Client: The target is a eukaryotic NIF system FeS cluster assembly NifU N-terminal domain-containing protein: MTFIHFCLTLFQGLVGAPACGDVMKLQIQVDPETGVITETKFKTFGCGSAIASSSVATEWIKGKHVDEVLNIKNTDIAAHLKLPPVKLHCSMLAEDAIHAAVSDWKVKQNATVNKVAIDQTL

The starting nanobody, numbered sequentially along the chain, is: QVQLVESGGGLVQAGGSLRLSCAASGFTEPIELMWWYRQAPGKEREWVAAIQAIGGSTWYADSVKGRFTISRDNAKNTVYLQMNSLKPEDTAVYYCNVDTYGLYEFSKDYWGQGTQVTVSA

The predicted pose of the binder on its target:
Amino acid sequence: MTFIHFCLTLFQGLVGAPACGDVMKLQIQVDPETGVITETKFKTFGCGSAIASSSVATEWIKGKHVDEVLNIKNTDIAAHLKLPPVKLHCSMLAEDAIHAAVSDWKVKQNATVNKVAIDQTL
Amino acid sequence: QVQLVESGGGLVQAGGSLRLSCAASGFTEPIELMWWYRQAPGKEREWVAAIQAIGGSTWYADSVKGRFTISRDNAKNTVYLQMNSLKPEDTAVYYCNVDTYGLYEFSKDYWGQGTQVTVSA
């Protein structure tokens, strides 16, 4: 119980170019023992397609291992929502947010592992 | 206790300027993002601008780019929205929103009460 409170469980990505005007913040909660995404939260500004893409993406990743969600592609989201070609960039925002959140998880996990490994070799 | 207090709204003629302020207090978690939203009568709340507390990255809705500038005073935990070249379609209640950076829990959504901006033709 107290051990789990020292592990980082929340990871996040903020994506969007200022020139494009679209922004998505995705937060994922990850079980530190299983690597499974237990909860998600998103906040998106953009057209309705961007909001819908964000919603679909966050539904799809819940309950999956963080490594599995990298297989979700914007084209899968776009096909599910039947997005016209001019709106495909909206689904890319959602894919990018997933990748950013997973990258945050990897960075924080690597920093923890490297610190423990360094301490053990000294 | 967390408080967000918006101020600086008012009545202004088209082409005029206003500066909104949002003072944040009582936060025990690090602030990550500060947002401005607005809601016109009969419309859904829409995003206007955001600023990242660390690094200072900013984002703007297309409808306000080049006219609005978001900025932050780190010492006072205050975010500002400088609104120039105001148009009647900018008329709305403007809300401040703060996202905190969580390491163990989702960020909590904190909202102010809003400040009315009215732009007359």
């Amino acid at each position: 119980m107290t051990f789990i409170h020292f592990c980082l469980t929340l990871f996040q990505g903020l994506v969007g170019a200022p020139a494009c005007g679209d922004v998505m913040k995705l937060q994922i909660q990850v079980d530190p023992e299983t690597g499974v995404i237990t909860e998600t939260k998103f906040k998106t500004f953009g057209c309705g397609s961007a909001i819908a893409s964000s919603s679909v993406a966050t539904e799809w990743i819940k309950g999956k291992h963080v490594d599995e969600v990298l297989n979700i592609k914007n084209t899968d989201i776009a096909a599910h929502l039947k997005l016209p070609p001019v709106k495909l960039h909206c689904s890319m925002l959602a894919e990018d947010a997933i990748h950013a959140a997973v990258s945050d998880w990897k960075v924080k996990q690597n920093a923890t592992v490297n610190k423990v490994a360094i301490d053990q070799t000294l | 206790q967390v408080q967000l207090v918006e101020s600086g709204g008012g009545l202004v003629q088209a082409g005029g300027s206003l500066r909104l302020s949002c003072a944040a207090s009582g936060f025990t978690e690090p602030i990550e993002l500060m947002w401005w939203y607005r809601q016109a009568p009969g419309k859904e709340r829409e995003w206007v601008a955001a600023i990242q507390a660390i690094g200072g990255s900013t984002w703007y809705a297309d409808s306000v780019k080049g006219r609005f500038t978001i900025s932050r005073d780190n010492a006072k935990n205050t975010v500002y929205l400088q609104m120039n070249s105001l148009k009647p379609e900018d008329t709305a209640v403007y809300y401040c929103n703060v996202d905190t950076y969580g390491l163990y829990e989702f960020s909590k959504d904190y909202w102010g009460q809003g400040t009315q901006v009215t732009v007359s033709a």

Consultant: Every structure and every effect on binding here is a computational prediction, not a measurement.

Client: Does p.Tyr104Arg/p.Phe106Leu weaken or strengthen binding?

Consultant: Neither; predicted binding is steady, so the starting design remains the incumbent. In CDR3, Arg104 gives up the tyrosine's packing against target Cys7 and Leu8, but keeps a backbone hydrogen bond to Gln29 and adds one to Thr9. The smaller Leu106 still meets target Leu10 and Lys41 but loses Gln27, Glu39 and Thr40.

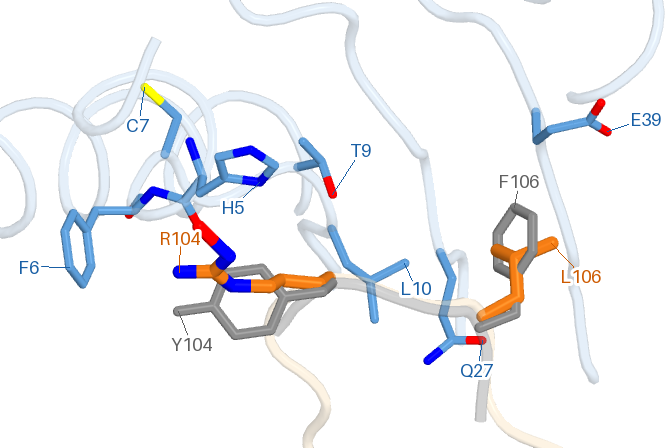
The p.Tyr104Arg/p.Phe106Leu site near target Cys7, Thr9, Leu10 and Gln27, with old side chains gray, new ones orange and target residues blue. The close-ups each come from a single predicted structure, whose polar contacts are dashed; only those that persist from model to model count as bonds in the text.

Client: Verdict on p.Leu33Asp/p.Asp109Asn?

Consultant: Predicted to be detrimental, and the mutant cannot be placed reliably on the target. Leu33 in CDR1 lies against target Leu14 and Lys25, while Asp109 in CDR3 forms a salt bridge with target Lys43. Putting charge on a greasy contact or neutralizing the bridge could each be responsible.

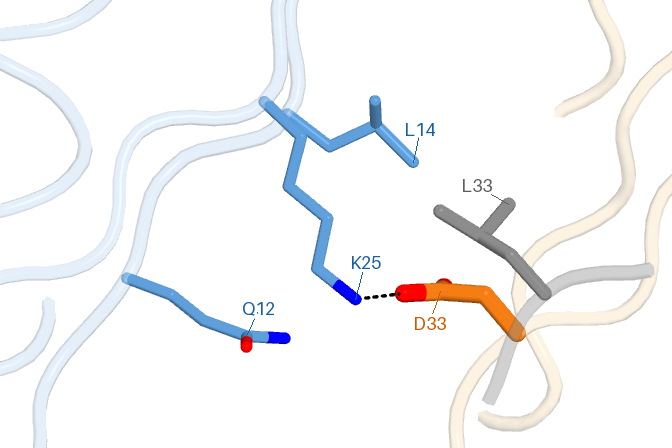
The p.Leu33Asp mutation beside target Gln12, Leu14 and Lys25.

Client: Does p.Gln52Leu/p.Ile54Val give better affinity than the incumbent has?

Consultant: No, predicted affinity is about equal, and the incumbent stays. Both sites are on the CDR2 fringe: residue 52 only grazes target Leu14 either way, and residue 54 makes no consistent contact. Binder Leu33 loses target Lys25 and binder Trp59 loses Leu14, apparently at little cost.

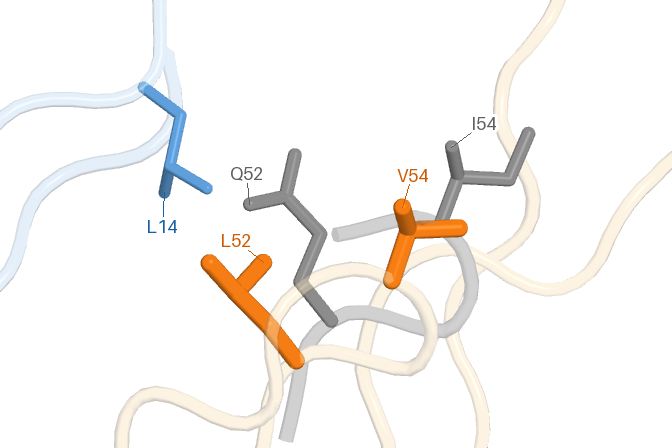
The p.Gln52Leu/p.Ile54Val mutations with target Leu14.

Client: Tell me if p.Glu32Thr/p.Tyr101Gln compromises binding.

Consultant: Yes, predicted binding is compromised, and no dependable binding mode emerges. Glu32 in CDR1 hydrogen-bonds to target Gln12 and pairs with Lys25. Tyr101 in CDR3 rests against target Gln12 and Lys108, hydrogen-bonding to the latter. A charge and a ring disappear together, so their costs cannot be separated.

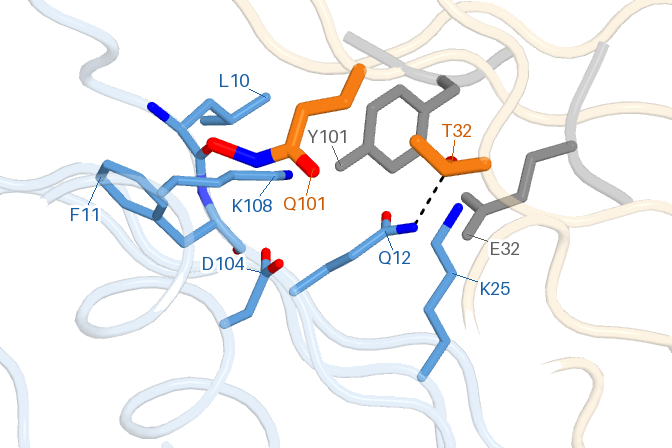
The p.Glu32Thr/p.Tyr101Gln mutations near target Gln12, Lys25 and Lys108.

Client: Does p.Asp99Tyr weaken or strengthen binding?

Consultant: It weakens predicted binding, leaving the nanobody's placement uncertain. Asp99 in CDR3 forms salt bridges with target Lys25 and Lys43. A neutral tyrosine cannot do that, and in this design its ring apparently offers no adequate substitute.

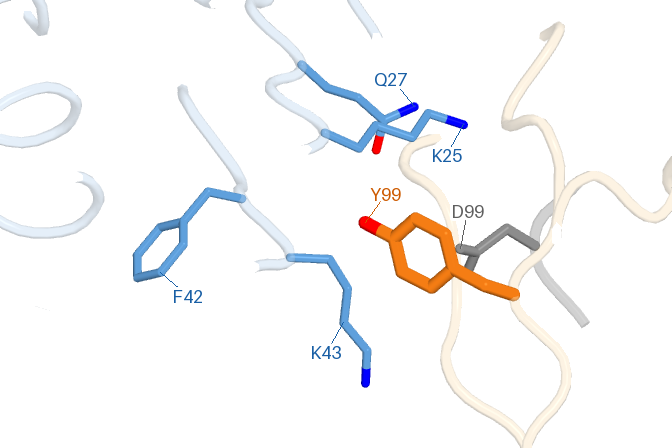
The p.Asp99Tyr mutation near target Lys25 and Lys43.

Client: Verdict on p.Tyr104Leu/p.Ser107Tyr?

Consultant: Neutral in the prediction, so neither is kept. Leu104 only brushes target Leu8 and Leu10, losing the tyrosine's contacts. Tyr107, also in CDR3, trades the serine's side-chain hydrogen bond to target Gln27 for packing against Lys25, Gln27, Lys41 and Lys43, and retains its backbone bonds. Gains and losses may cancel.

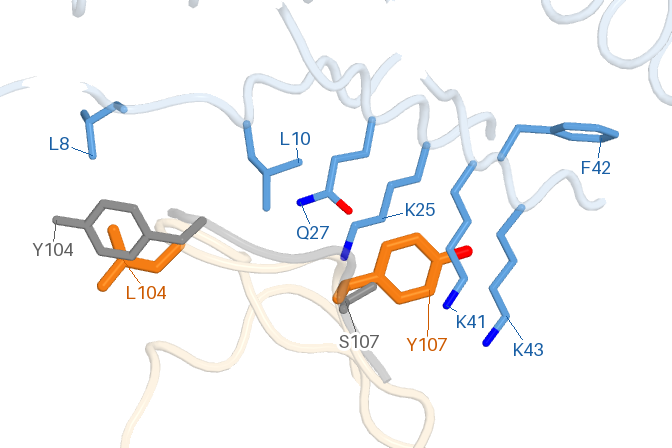
The p.Tyr104Leu/p.Ser107Tyr mutations with target Leu8, Leu10, Lys25, Gln27, Lys41 and Lys43.

Client: Does p.Trp35Val/p.Ala50Met give better affinity than the incumbent has?

Consultant: Yes, predicted affinity is better, and this becomes the incumbent. Trp35 in CDR1 lay against target Val23, whereas Val35 just skims Phe45. In CDR2, Ala50 had no consistent partner, but Met50 reaches target Val23 and Phe45. Binder Leu33 also gains Phe45. Redistributing bulk may fit this hydrophobic patch better, though neither mutation earns the credit alone.

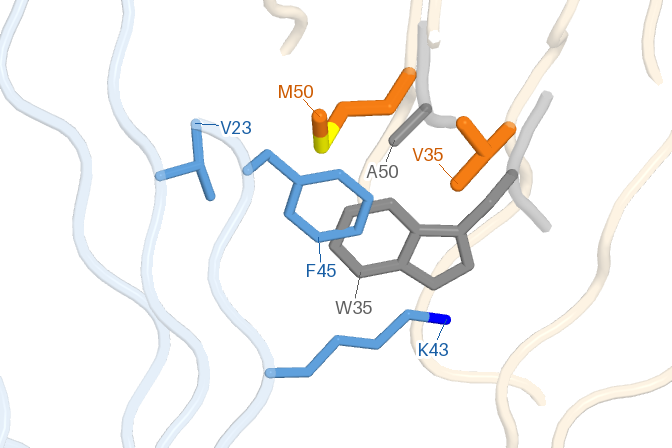
The p.Trp35Val/p.Ala50Met mutations beside target Val23 and Phe45.

Client: Tell me if p.Tyr101Phe compromises binding.

Consultant: No, predicted binding is intact, and the incumbent keeps its tyrosine. Phe101 stays against target Gln12 but loses the packing against Lys108 and the hydrogen bonds to Asp104 and Lys108 on a target helix. Binder Glu32 picks up a salt bridge with target Lys25. The hydroxyl seems dispensable.

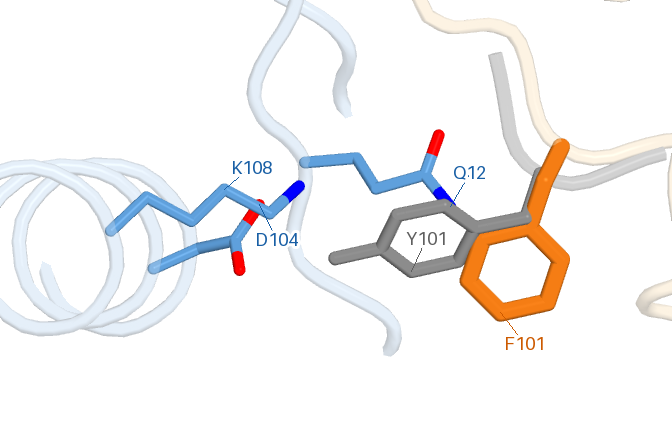
The p.Tyr101Phe mutation with target Gln12, Asp104 and Lys108.

Client: Does p.Phe106Trp weaken or strengthen binding?

Consultant: It strengthens predicted binding and joins the incumbent. Trp106 keeps the phenylalanine's contacts with target Leu10, Gln27, Glu39, Thr40 and Lys41, and extends to Gln29. The broader ring probably covers these strands more fully. The gain comes despite binder Asp99 losing its salt bridge to target Lys43, while binder Glu32 pairs with Lys25.

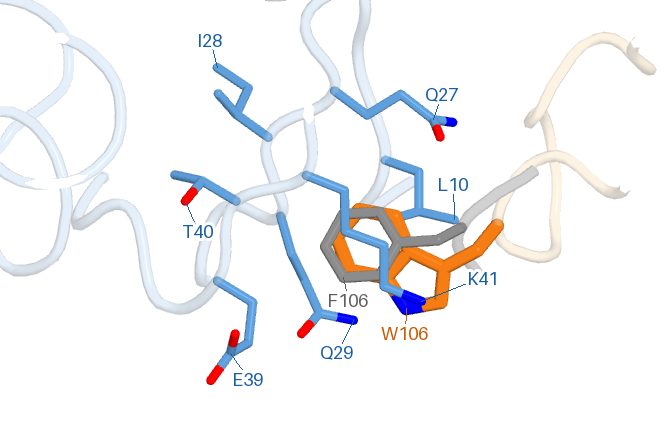
The p.Phe106Trp mutation among target Leu10, Gln27, Gln29, Glu39, Thr40 and Lys41.

Client: Verdict on p.Asn97Asp/p.Ser107Leu?

Consultant: Strongly detrimental in the prediction, despite new contacts. Asn97 hardly reached target Lys43, whereas Asp97 forms a salt bridge with it. Leu107 swaps side-chain hydrogen bonds to target Lys25 and Gln27 for broad packing. However, binder Asp99 switches from target Lys25 to Lys43, and binder Glu32 and Tyr101 lose contacts with Gln12. Crowding acids around one lysine may unsettle the loop.

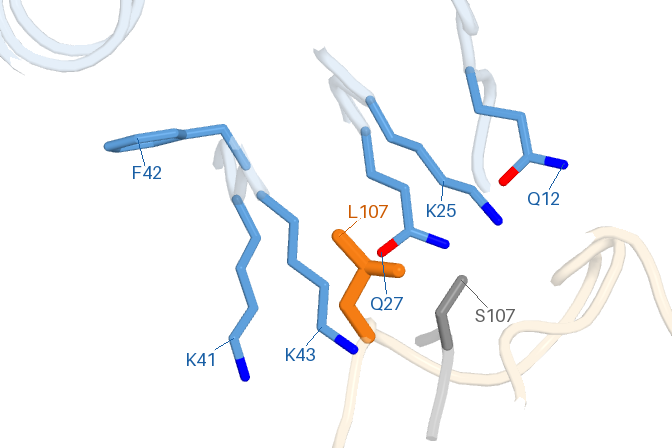
The p.Ser107Leu mutation with target Lys25, Gln27, Lys41, Phe42 and Lys43.

Client: Does p.Thr100Arg/p.Gly102Ser give better affinity than the incumbent has?

Consultant: No, predicted affinity is much poorer. In CDR3, Thr100 and Gly102 make backbone hydrogen bonds to target Lys25 and Gln12, respectively, and both fade to glancing contacts. Arginine brings positive charge near a lysine, and serine may disfavor a backbone shape that glycine allows.

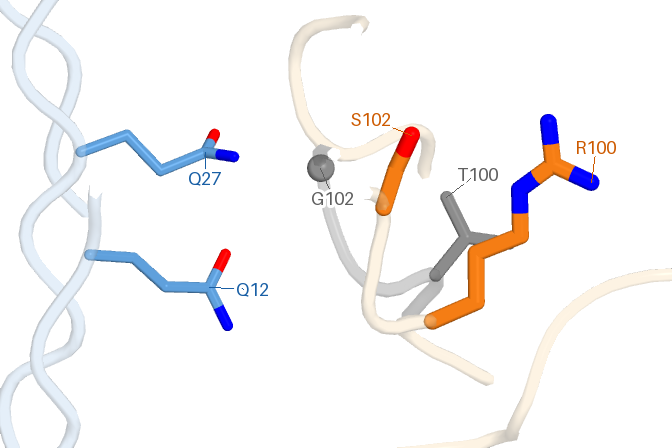
The p.Thr100Arg/p.Gly102Ser mutations near target Gln12 and Gln27.

Client: Tell me if p.Met50Ser compromises binding.

Consultant: No, predicted binding holds about level, and the incumbent retains Met50. Ser50 loses target Val23 but still meets Phe45, while binder Asn97 and Asp99 regain polar contacts with target Lys43. Methionine therefore looks nonessential, which cautions against crediting it with the earlier gain.

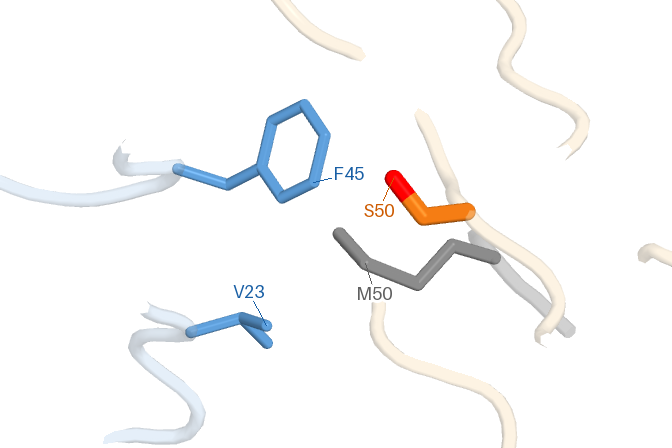
The p.Met50Ser mutation beside target Val23 and Phe45.

Client: Does p.Tyr101Glu/p.Gly102Arg weaken or strengthen binding?

Consultant: It weakens predicted binding sharply. Glu101 loses the ring's packing against target Gln12 and its hydrogen bond to Lys108, with no salt bridge in return. Arg102 loses the glycine's backbone bond to target Gln12. Long charged side chains may be a poor fit for this stretch of loop.

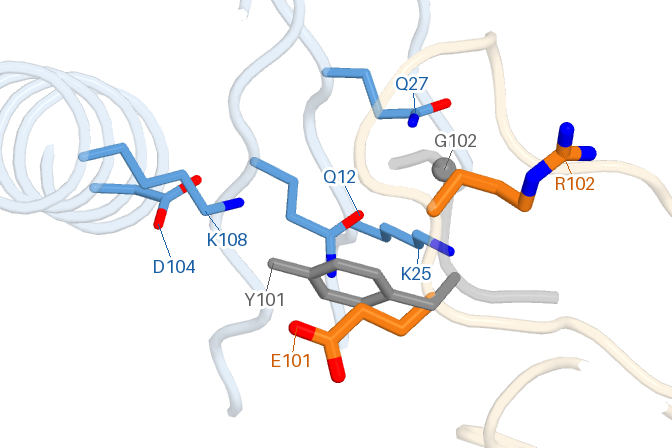
The p.Tyr101Glu/p.Gly102Arg mutations near target Gln12, Lys25, Gln27 and Lys108.

Client: Verdict on p.Gln52Trp/p.Glu105Leu?

Consultant: Detrimental, by prediction. Residue 52 lies against target Leu14 as either glutamine or tryptophan, and residue 105 in CDR3 only grazes target Leu10 as either glutamate or leucine. The added hydrophobicity finds no new partner, but the contacts do not explain the decline.

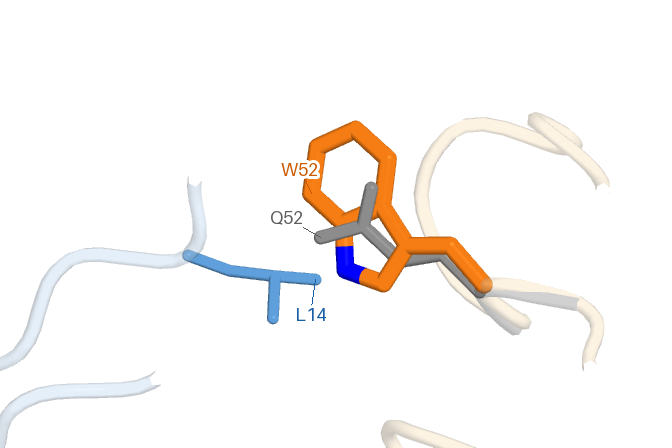
The p.Gln52Trp mutation next to target Leu14.

Client: Does p.Tyr101Gln/p.Gly102Asn give better affinity than the incumbent has?

Consultant: No, predicted affinity is poorer. Gln101 loses the tyrosine's hold on target Gln12 and Lys108, and Asn102 exchanges the backbone bond to Gln12 for faint contacts. Even uncharged replacements fare badly, suggesting that the ring, the glycine or both help seat the loop.

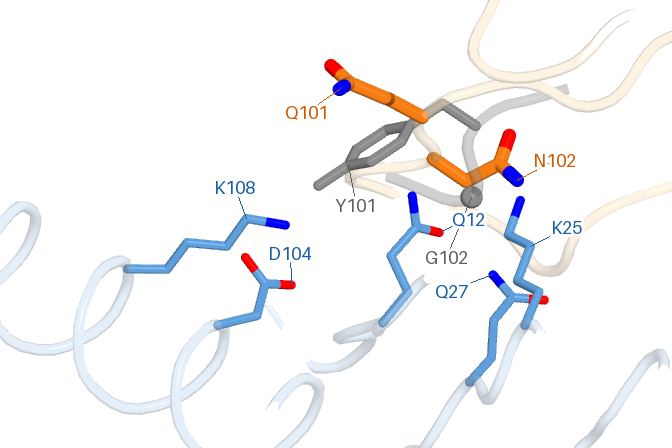
The p.Tyr101Gln/p.Gly102Asn mutations near target Gln12, Gln27 and Lys108.

Client: Tell me if p.Asp99Trp/p.Ser107Pro compromises binding.

Consultant: Yes, predicted binding is severely compromised. Trp99 leans on target Lys43 instead of forming a salt bridge with Lys25. Pro107 touches target Lys25 and Gln27 but loses the serine's hydrogen bonds, including the backbone one. Proline has no amide hydrogen to donate and may distort the loop. Binder Thr100 and Asp109 also lose their bonds to the target's lysines.

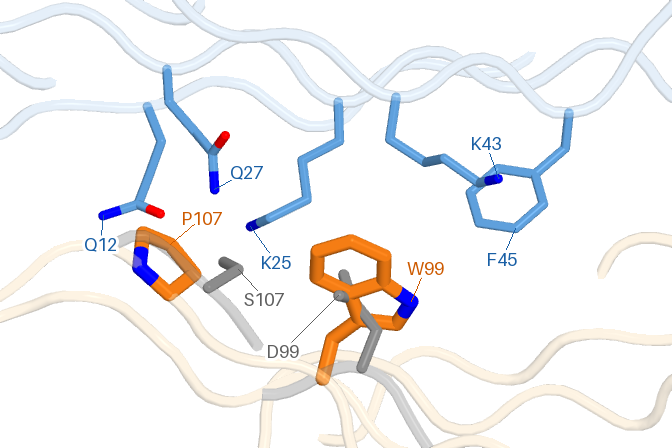
The p.Asp99Trp/p.Ser107Pro mutations with target Lys25, Gln27, Lys43 and Phe45.

Client: Does p.Met50Ala/p.Trp106Tyr weaken or strengthen binding?

Consultant: It greatly weakens predicted binding, and no trustworthy arrangement of the complex remains. Side chains shrink at separate patches: Met50 covered target Val23 and Phe45, and Trp106 spanned Leu10, Gln27, Gln29 and Glu39 to Lys41. Since serine is tolerated at 50, suspicion leans toward Tyr106 or the combination.

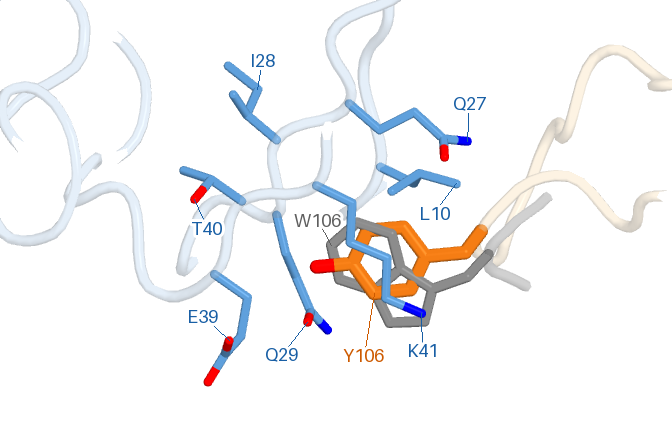
The p.Trp106Tyr mutation among target Leu10, Gln27, Gln29, Glu39, Thr40 and Lys41.

Client: Verdict on p.Asp99Tyr/p.Ser107Phe?

Consultant: Predicted to be beneficial, and both enter the incumbent. Tyr99 trades the salt bridge with target Lys25 for packing against Lys43 and Phe45. Phe107 replaces the serine's side-chain hydrogen bonds with packing against target Lys25, Gln27, Lys41, Phe42 and Lys43, and makes backbone bonds to Gln27 and Lys41. Binder Trp59 gains hydrogen bonds to the backbone of target Gly16 and Ala17, though Glu32, Thr100 and Asp109 of the binder each lose a polar contact.

The rings probably exploit the lysines' long hydrocarbon stems. Tyr99 alone was unfavorable in the starting design, so its value seems to depend on Phe107, the intervening mutations, or both.

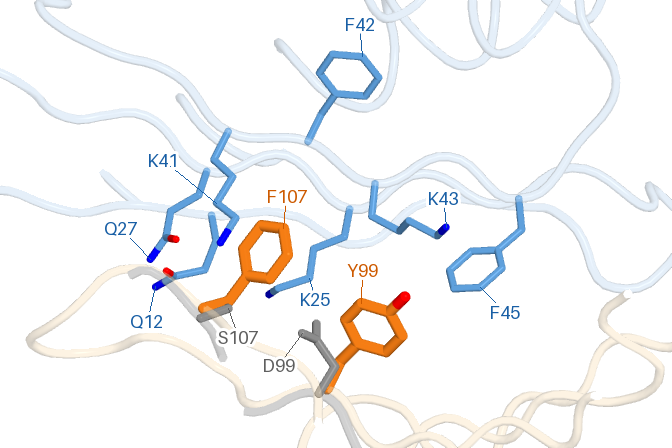
The p.Asp99Tyr/p.Ser107Phe mutations with target Lys25, Gln27, Lys41, Phe42, Lys43 and Phe45.

Client: Which design comes out best overall?

Consultant: That one, carrying p.Trp35Val/p.Ala50Met/p.Asp99Tyr/p.Phe106Trp/p.Ser107Phe. It is predicted to bind far better than the start, with a confidently modelled interface. Its sequence is: QVQLVESGGGLVQAGGSLRLSCAASGFTEPIELMVWYRQAPGKEREWVAMIQAIGGSTWYADSVKGRFTISRDNAKNTVYLQMNSLKPEDTAVYYCNVYTYGLYEWFKDYWGQGTQVTVSA

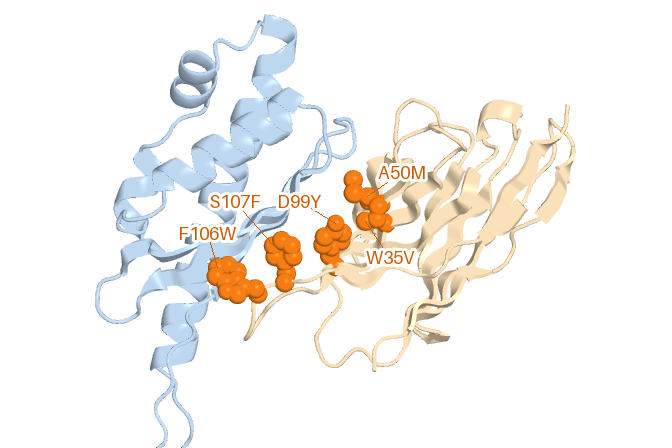
The whole final complex, with the target pale blue, the binder pale orange and side chains that differ from the start as orange spheres.

Client: What does this target want from a binder?

Consultant: The predictions favor aromatic coverage of its strands, supported by backbone hydrogen bonds from CDR3. The clearest single gain is binder Trp106, spanning target Leu10, Gln27, Gln29 and Glu39 to Lys41. Binder Phe107 and Tyr99 are favored as a pair, over the target's lysines and Phe45. That Phe45 also gathers binder Leu33, Val35, Tyr37, Trp47 and Met50 into a hydrophobic cluster, although position 50 tolerates serine.

They also favor keeping an aromatic ring at binder 101 against target Gln12, glycine at 102, and Glu32 opposite target Lys25, though the evidence for these comes mostly from paired mutations. Binder positions 54 and 104 appear more forgiving.

The changes to avoid, all seen in pairs, are charge at binder 33, an extra acid at 97, arginine at 100, any of the tested side chains at 102, and proline at 107. Removing Asp99 without compensation is disfavored too, and extra contacts alone do not guarantee better predicted binding.